The target is a glycoside hydrolase family 19 catalytic domain-containing protein.

Target sequence: MYGLVESKEIAHFLSQIGHESGFKSDSEKLYFSSSRMKQVYGCKGGKYNQLKDSCDLGQLRPKLWTNTSYYERNPENLANYVYANRMGNGDESSGDGYRYKGRGMIQLTGKDAYNNFTNVHNKNNPDDIQDFVANPDLLISSTQYGIESAFVFWFTKTGRPNRDINHFVKLKDLAKSGTVQEVTQLVNGGQNGYNDRKQRFNRLARLLGLDEE

Starting minibinder sequence: MTEEEFKKLDEEDIDEKVEDYIVEEGEEFPEIPTKGSVRFNTFIALLKFFKEQGVKLSKEEAKEILREIKEDAKK

Structure prediction before any mutation:
């Protein structure tokens, strides 16, 4: 029965990377219409009302409204704004948001994540030294690096699986016994795509002899 | 194989393809292809990295992974 715990971690890993990437080592597009970019990035929470051009719970990123033409259908400008000052990126003018956009099987995002991947990869592979901070597109051009980045993320990620937990847990430990909701919290930082991740998990759980959720 | 060929794999095809990539302990894992179906090449790379992490997948477990990836290709 030891393999049952490992099987659950495998089911979580595959369900999360399947949702994030569709099992393709690719990059996020960020080519959005004005309404789509507001829906995805614009609101503090709740729903984006396309007819009223408004957020139920207020605007998180008001420049998507005040400077719409600069951001719509412009991946570089949009990424530099929505990822500015997050995940180790500099400000909007730095260009880091677009440079370290999501890539690979887990959609590795942000300068800190690319630097962490570089450090872990080089420690584990002294005969294959790389610089993914300087060369982030290697995650797309190499399926092997794209997948490796997902494993490095999985084995190094920590976080709080819900608001009631007052300490950080390791994703790899959480995934041995945790729920799809808890694992999604660590992978996504929220619950985006929860239903799809759960459906994928349940298919894999059924095939691997695990309890469904 | 091409992406179109990948989408058409039946259960006999899956069995044969998976067997090519079940590698015994101590054996070198085959080189991961750079051409053809991205999804099939992803499957191969996943098996390689699971092996490198010490995860011992049975042939049937590996086939289940390939089926999940193939099911995603329909969508």
């Amino acid at each position: 029965m030891y393999g049952l715990v490992e099987s659950k971690e495998i089911a979580h890993f595959l369900s999360q990377i399947g949702h994030e990437s569709g099992f393709k080592s690719d990059s996020e597009k960020l080519y959005f219409s004005s309404s789509r970019m507001k829906q995805v990035y614009g609101c503090k929470g709740g729903k984006y009302n396309q007819l009223k051009d408004s957020c139920d719970l207020g605007q998180l990123r008001p420049k998507l409204w005040t400077n719409t033409s600069y951001y719509e259908r412009n991946p570089e400008n949009l990424a530099n704004y929505v990822y500015a000052n997050r995940m180790g990126n500099g400000d909007e003018s730095s260009g880091d948001g677009y440079r370290y956009k999501g890539r690979g099987m887990i959609q590795l995002t942000g300068k800190d994540a690319y630097n962490n991947f570089t450090n872990v990869h080089n420690k584990n592979n002294p005969d294959d030294i790389q610089d993914f901070v300087a060369n982030p597109d290697l995650l797309i051009s190499s399926t092997q690096y794209g997948i490796e980045s997902a494993f490095v993320f999985w084995f190094t990620k920590t976080g709080r699986p819900n608001r009631d937990i007052n300490h950080f847990v390791k994703l790899k430990d959480l995934a041995k016994s945790g729920t799809v909701q808890e694992v999604t919290q660590l992978v996504n930082g929220g619950q985006n795509g929860y239903n799809d991740r759960k459906q994928r998990f349940n298919r894999l759980a059924r095939l691997l002899g695990l309890d469904e959720e | 194989m091409t992406e179109e060929e990948f989408k058409k794999l039946d259960e006999e095809d899956i069995d044969e393809k998976v067997e090519d990539y079940i590698v015994e302990e101590g054996e070198e894992f085959p080189e991961i292809p750079t051409k053809g179906s991205v999804r099939f090449n992803t499957f191969i790379a996943l098996l390689k990295f699971f092996k490198e992490q010490g995860v011992k997948l049975s042939k049937e477990e590996a086939k289940e992974i390939l089926r999940e990836i193939k099911e995603d290709a329909k969508k």

All structures and effects described here are computed predictions, unverified by measurement.

In round 1, with D72G applied, predicted binding to the target is reduced. In the starting binder, D72 on helix 4 rests against the target's loop residues G22 and F23 and forms a salt bridge with its R200. The variant cannot be placed reliably on the target, so its contacts are unknown. Glycine removes the charge and tends to loosen helices, and either effect could contribute. The starting design remains the running best.

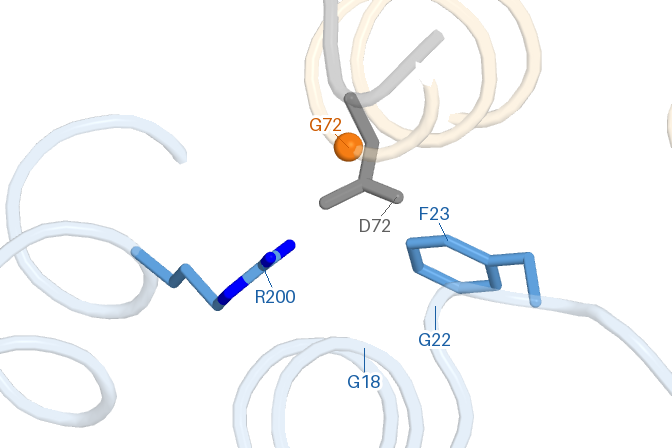
D72G is shown near target G22, F23 and R200, with the old side chain in gray, the new one in orange and target residues in blue. Each close-up shows one of several predicted models, with close polar atoms joined by dashes; the discussion ignores those that don't recur across predictions.

In round 2's F50L+D72Y variant, modelled recognition of the target is poorer. Binder F50, on helix 3, normally lies against a hydrophobic patch formed by target F13, L14 and F151. Leucine may fill that space less well, while tyrosine at 72 gives up the salt bridge. No dependable complex emerges, the two effects cannot be separated, and both mutations are dropped.

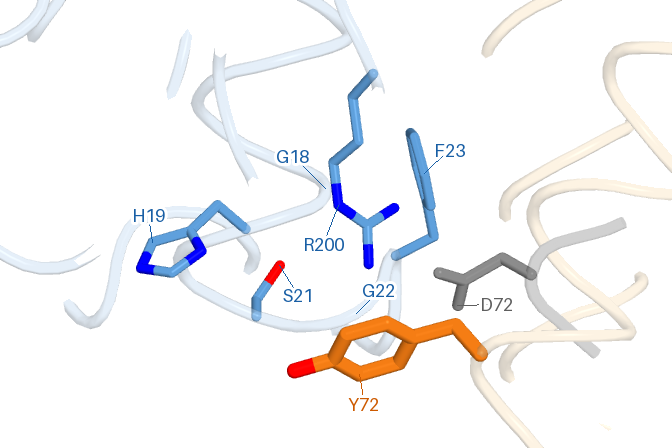
D72Y is shown with target G18, H19, S21, G22, F23 and R200.

Modelling in round 3 suggests that, upon E61I+D72Y, the binder roughly retains its affinity. On helix 4, binder E61 touches only target L208, whereas isoleucine also reaches L204 and L207. Binder Y72 keeps target G22 but loses F23 and the bridge to R200. Among other shifts, binder E64 gains a salt bridge to target R203, and binder R39 loses its hydrogen bond to the target's G22 backbone. Gains and losses may cancel, and the pair is not kept.

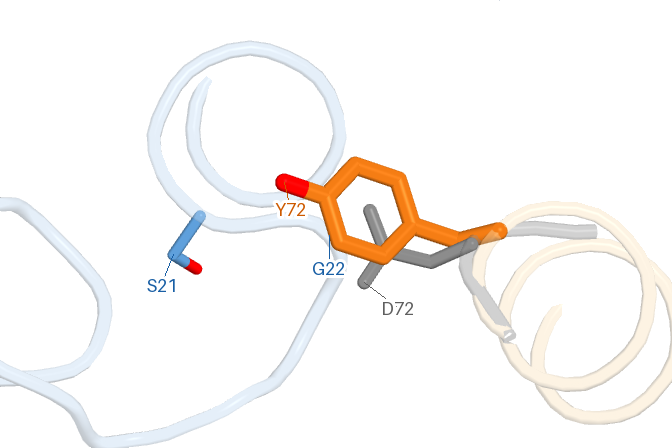
D72Y is shown beside target S21 and G22, with the old binder laid onto the new pose.

With E71R in place in round 4, the binder is predicted to outbind the running best. Binder E71, on helix 4, has no lasting contact with the target, but arginine lies against target R203. Meanwhile, binder D72 loses touch with target F23. Two nearby positive charges might seem unfavorable, but arginines can stack their flat ends, and the added contact may outweigh the repulsion. E71R is carried forward.

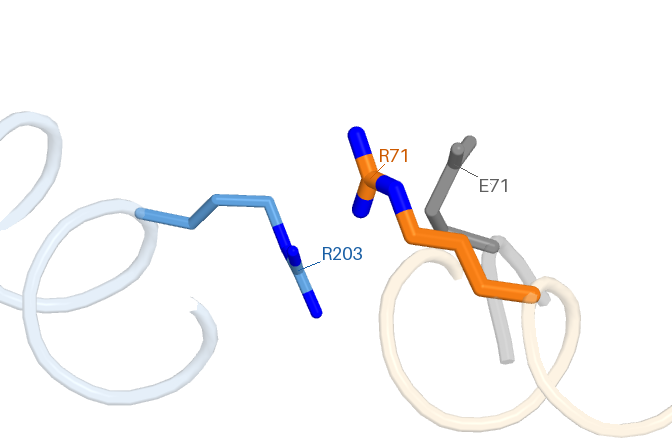
E71R is shown next to target R203.

In round 5, the E64W+D72Y variant is expected to be a worse binder than the running best. Binder E64, on helix 4, ordinarily touches target L207, and binder D72 pairs with target R200. Replacing both acids with bulky aromatics leaves the binder's placement uncertain. Crowding and lost charge pairing are both plausible causes, and neither mutation is retained.

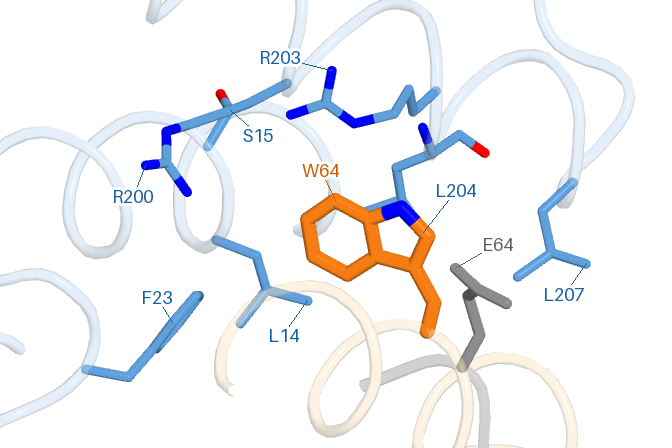
E64W is shown among target residues including R203, L204 and L207.

With I32T+I69L applied in round 6, computed binding is reduced. Binder I32 sits in a loop against target Q144, and binder I69, on helix 4, meets target F23. Threonine is smaller and more polar than isoleucine, while leucine changes the branching. Either could disturb the fit, but there is no trustworthy arrangement to inspect. Both isoleucines stay.

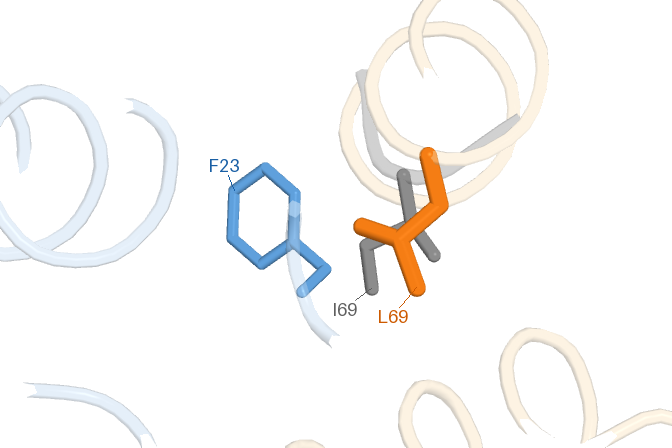
I69L is shown beside target F23.

In round 7's D72T variant, predicted recognition is poorer, and the binder finds no well-defined position. Threonine cannot reproduce the salt bridge from binder D72 to target R200, and its branched side chain suits a helix poorly. Together with the glycine result, this suggests that the acid is useful, although round 3 shows that it can be spared alongside another change. D72 stays.

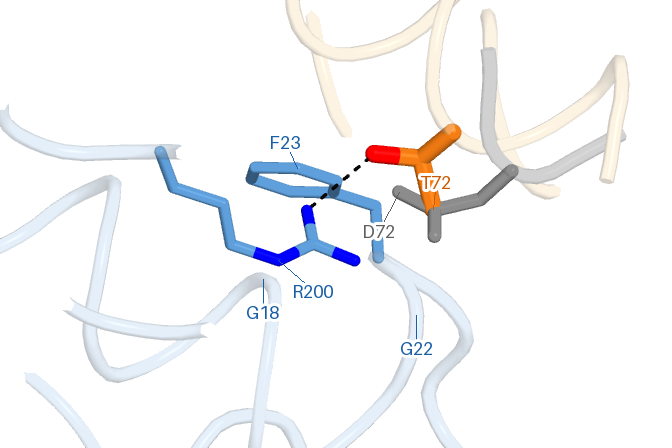
D72T is shown with target G18, G22, F23 and R200.

Modelling in round 8 suggests that, upon F49Y+E68W, the binder loses much of its affinity. Binder F49, on helix 3, nestles against target Q144, I147, E148 and F151. Binder E68, on helix 4, touches target F23 and forms salt bridges with R200 and R203. Tyrosine adds a hydroxyl that may be hard to accommodate, and tryptophan cannot supply the bridges. The new geometry is unresolved, so neither mutation can be singled out, and both are discarded.

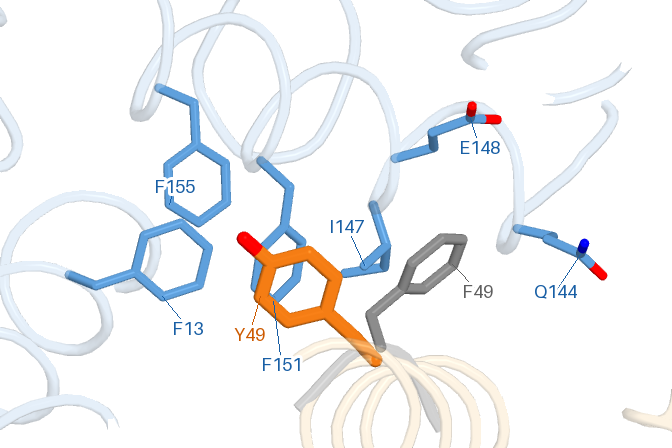
F49Y is shown near target Q144, I147, E148 and F151, with the variant laid onto the earlier design's pose.

With T42H in place in round 9, the binder is predicted to roughly match the running best. Binder T42, on helix 3, hydrogen bonds to the target's F23 backbone and sits against F23 and M105. Histidine instead contacts target K24, S25 and T143, hydrogen bonding to T143 and the S25 backbone. Elsewhere, binder E64 gains a bridge to target R203, while binder R39 loses its bond to target G22. This looks like an even exchange, and T42 stays.

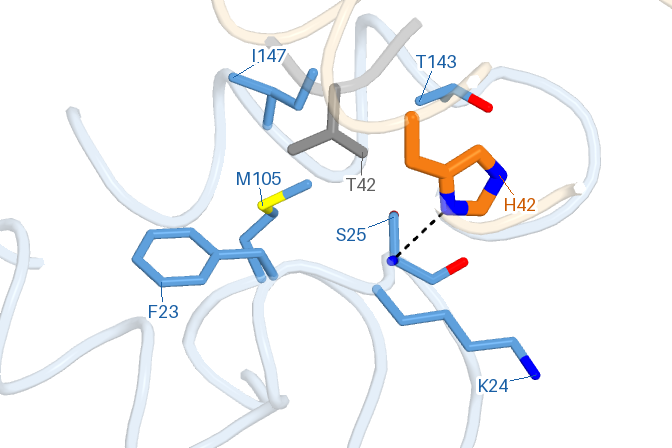
T42H is shown with target F23, K24, S25, M105, T143 and I147.

In round 10, the E61Q variant is expected to be a far better binder than the running best. Glutamine touches target L208 just as glutamate does, and the only added contact is between binder E68 and target L204. So small a difference hardly explains the gain. One possibility is that a neutral amide is easier than an acid to shield from water beside the target's leucines. E61Q joins E71R in the running best.

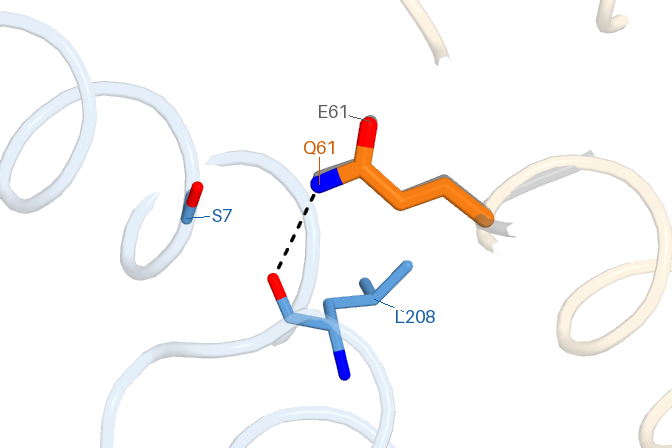
E61Q is shown with target S7 and L208.

With T42H applied to this updated design in round 11, modelled binding is greatly reduced. Histidine again trades the bond to the target's F23 backbone for one to S25, and it gives up contact with F23, M105 and I147. This time it makes no hydrogen bond to target T143. Binder L46 also loses target L14, and binder E68 loses target L204, with no gains elsewhere to compensate. The mutation is rejected, a reminder that tolerance in one background need not transfer to another.

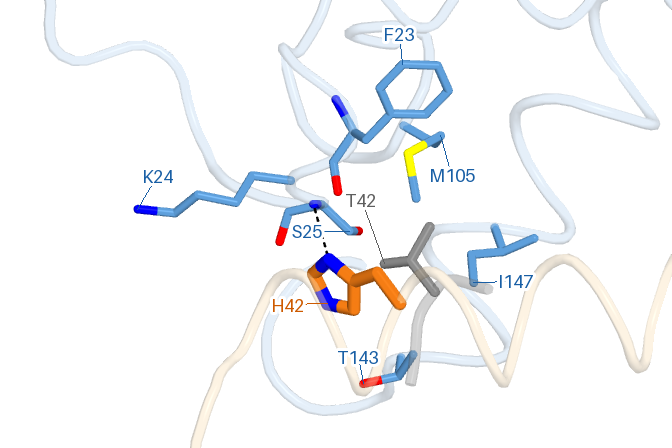
T42H is shown amid target F23, K24, S25, M105, T143 and I147.

In round 12's E64M variant, predicted recognition is essentially intact. Where binder E64 meets only target L207, methionine spreads across L204, L207 and L208. Binder D72 also touches target F23 again, and binder V55 shifts from target I10 to V5. A flexible hydrophobic side chain suits these leucines, yet the broader contact brings no clear advantage, so E64 stays.

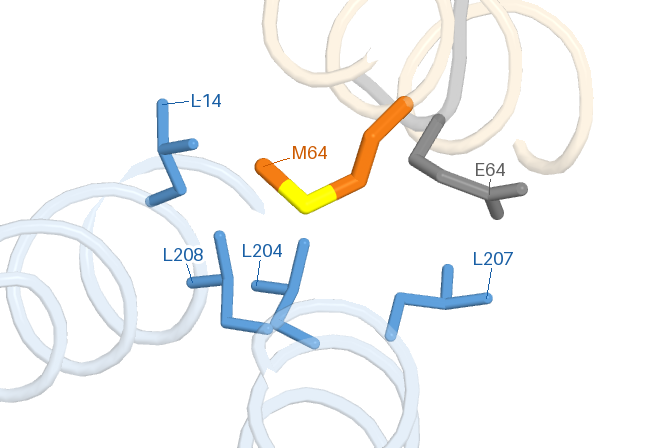
E64M is shown with target L14, L204, L207 and L208.

Modelling in round 13 suggests that, upon Q61R, the binder's affinity falls sharply. Arginine still touches target L208, so the contacts do not explain the drop. A charge of either sign may be unwelcome at this hydrophobic site. Uncharged isoleucine, tried only with D72Y, offers no clean test of that idea. Q61 is retained.

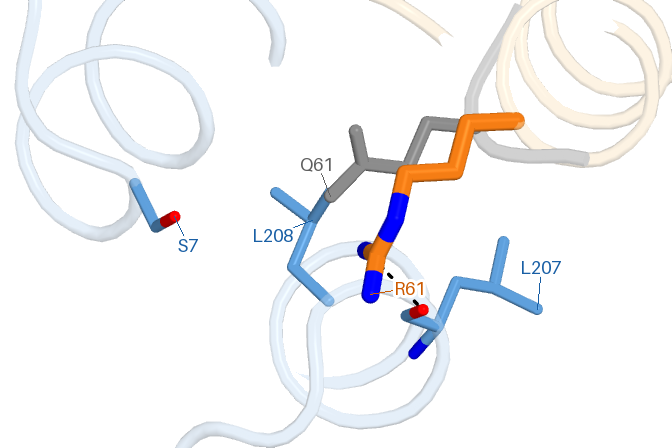
Q61R is shown near target S7, L207 and L208.

With E68H in place in round 14, the binder is predicted to fall far short of the running best. Binder E68 lies against target F23 and L204 while bridging to R200 and R203. Histidine is mostly neutral and is a poor substitute for an acid between two arginines. The variant has no reliable placement, but as a single mutation it points to the importance of this glutamate, which stays.

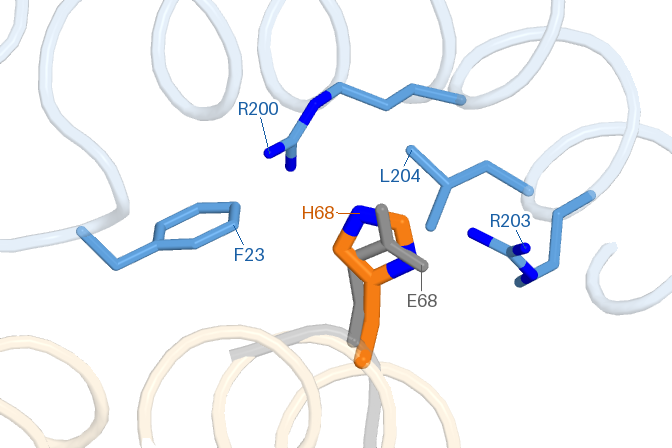
E68H is shown with target F23, R200, R203 and L204.

In round 15, the V38E+A45L variant is expected to be a better binder than the running best. Both positions lie on binder helix 3. Valine touches only target K24, whereas glutamate adds hydrogen bonds to T143 and the S25 backbone, despite the nearby negative charge of target D26. Leucine extends alanine's contact with target I147 to T143 and Q144. Binder I32 loses target Q144, and binder L46 loses target I147. Either the new bonds or the fuller packing, or both, could drive the gain, and the pair is kept.

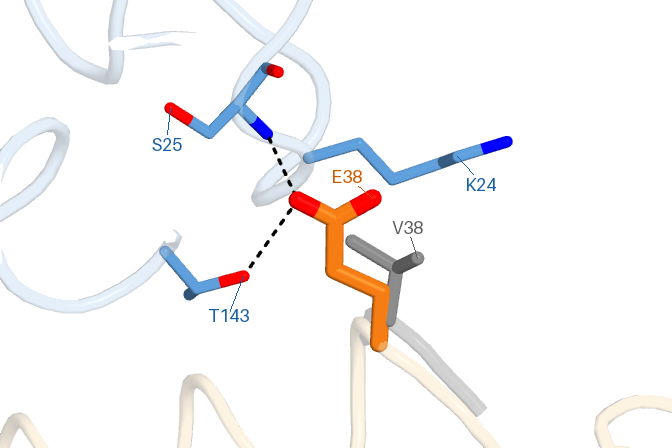
V38E is shown beside target K24, S25 and T143.

The overall best design carries V38E+A45L+E61Q+E71R. It is predicted to bind far better than the start, with a confidently modelled interface.

Final sequence: MTEEEFKKLDEEDIDEKVEDYIVEEGEEFPEIPTKGSERFNTFILLLKFFKEQGVKLSKEQAKEILREIKRDAKK

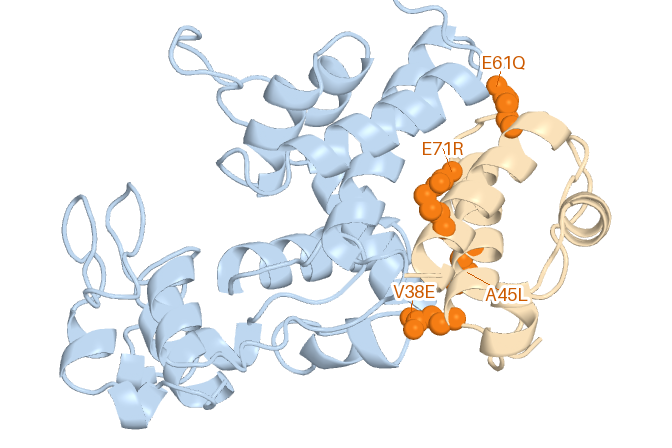
The whole final complex is shown with the target in pale blue, the binder in pale orange and side chains that differ from the start as orange spheres.

For this target, the predictions favor two binder helices presenting a hydrophobic center with polar anchors around it. Binder L45, L46, F49, F50, I65 and I69 supply the aliphatic and aromatic side chains that cover target L14, F23, I147 and F151. Along the target's G22 to S25 loop, binder E38, R39 and a compact T42 provide hydrogen bonds to the backbone.

On helix 4, the predictions favor an acid at 68 facing target R200 and R203, another at 72 facing R200, and arginine over glutamate at 71. Beside the target's leucines, neutral glutamine is preferred at binder position 61, while 64 accepts glutamate or methionine. The changes to avoid are a charge at 61, histidine at 42 once Q61 is present, and removal of the acids at 72 and especially 68.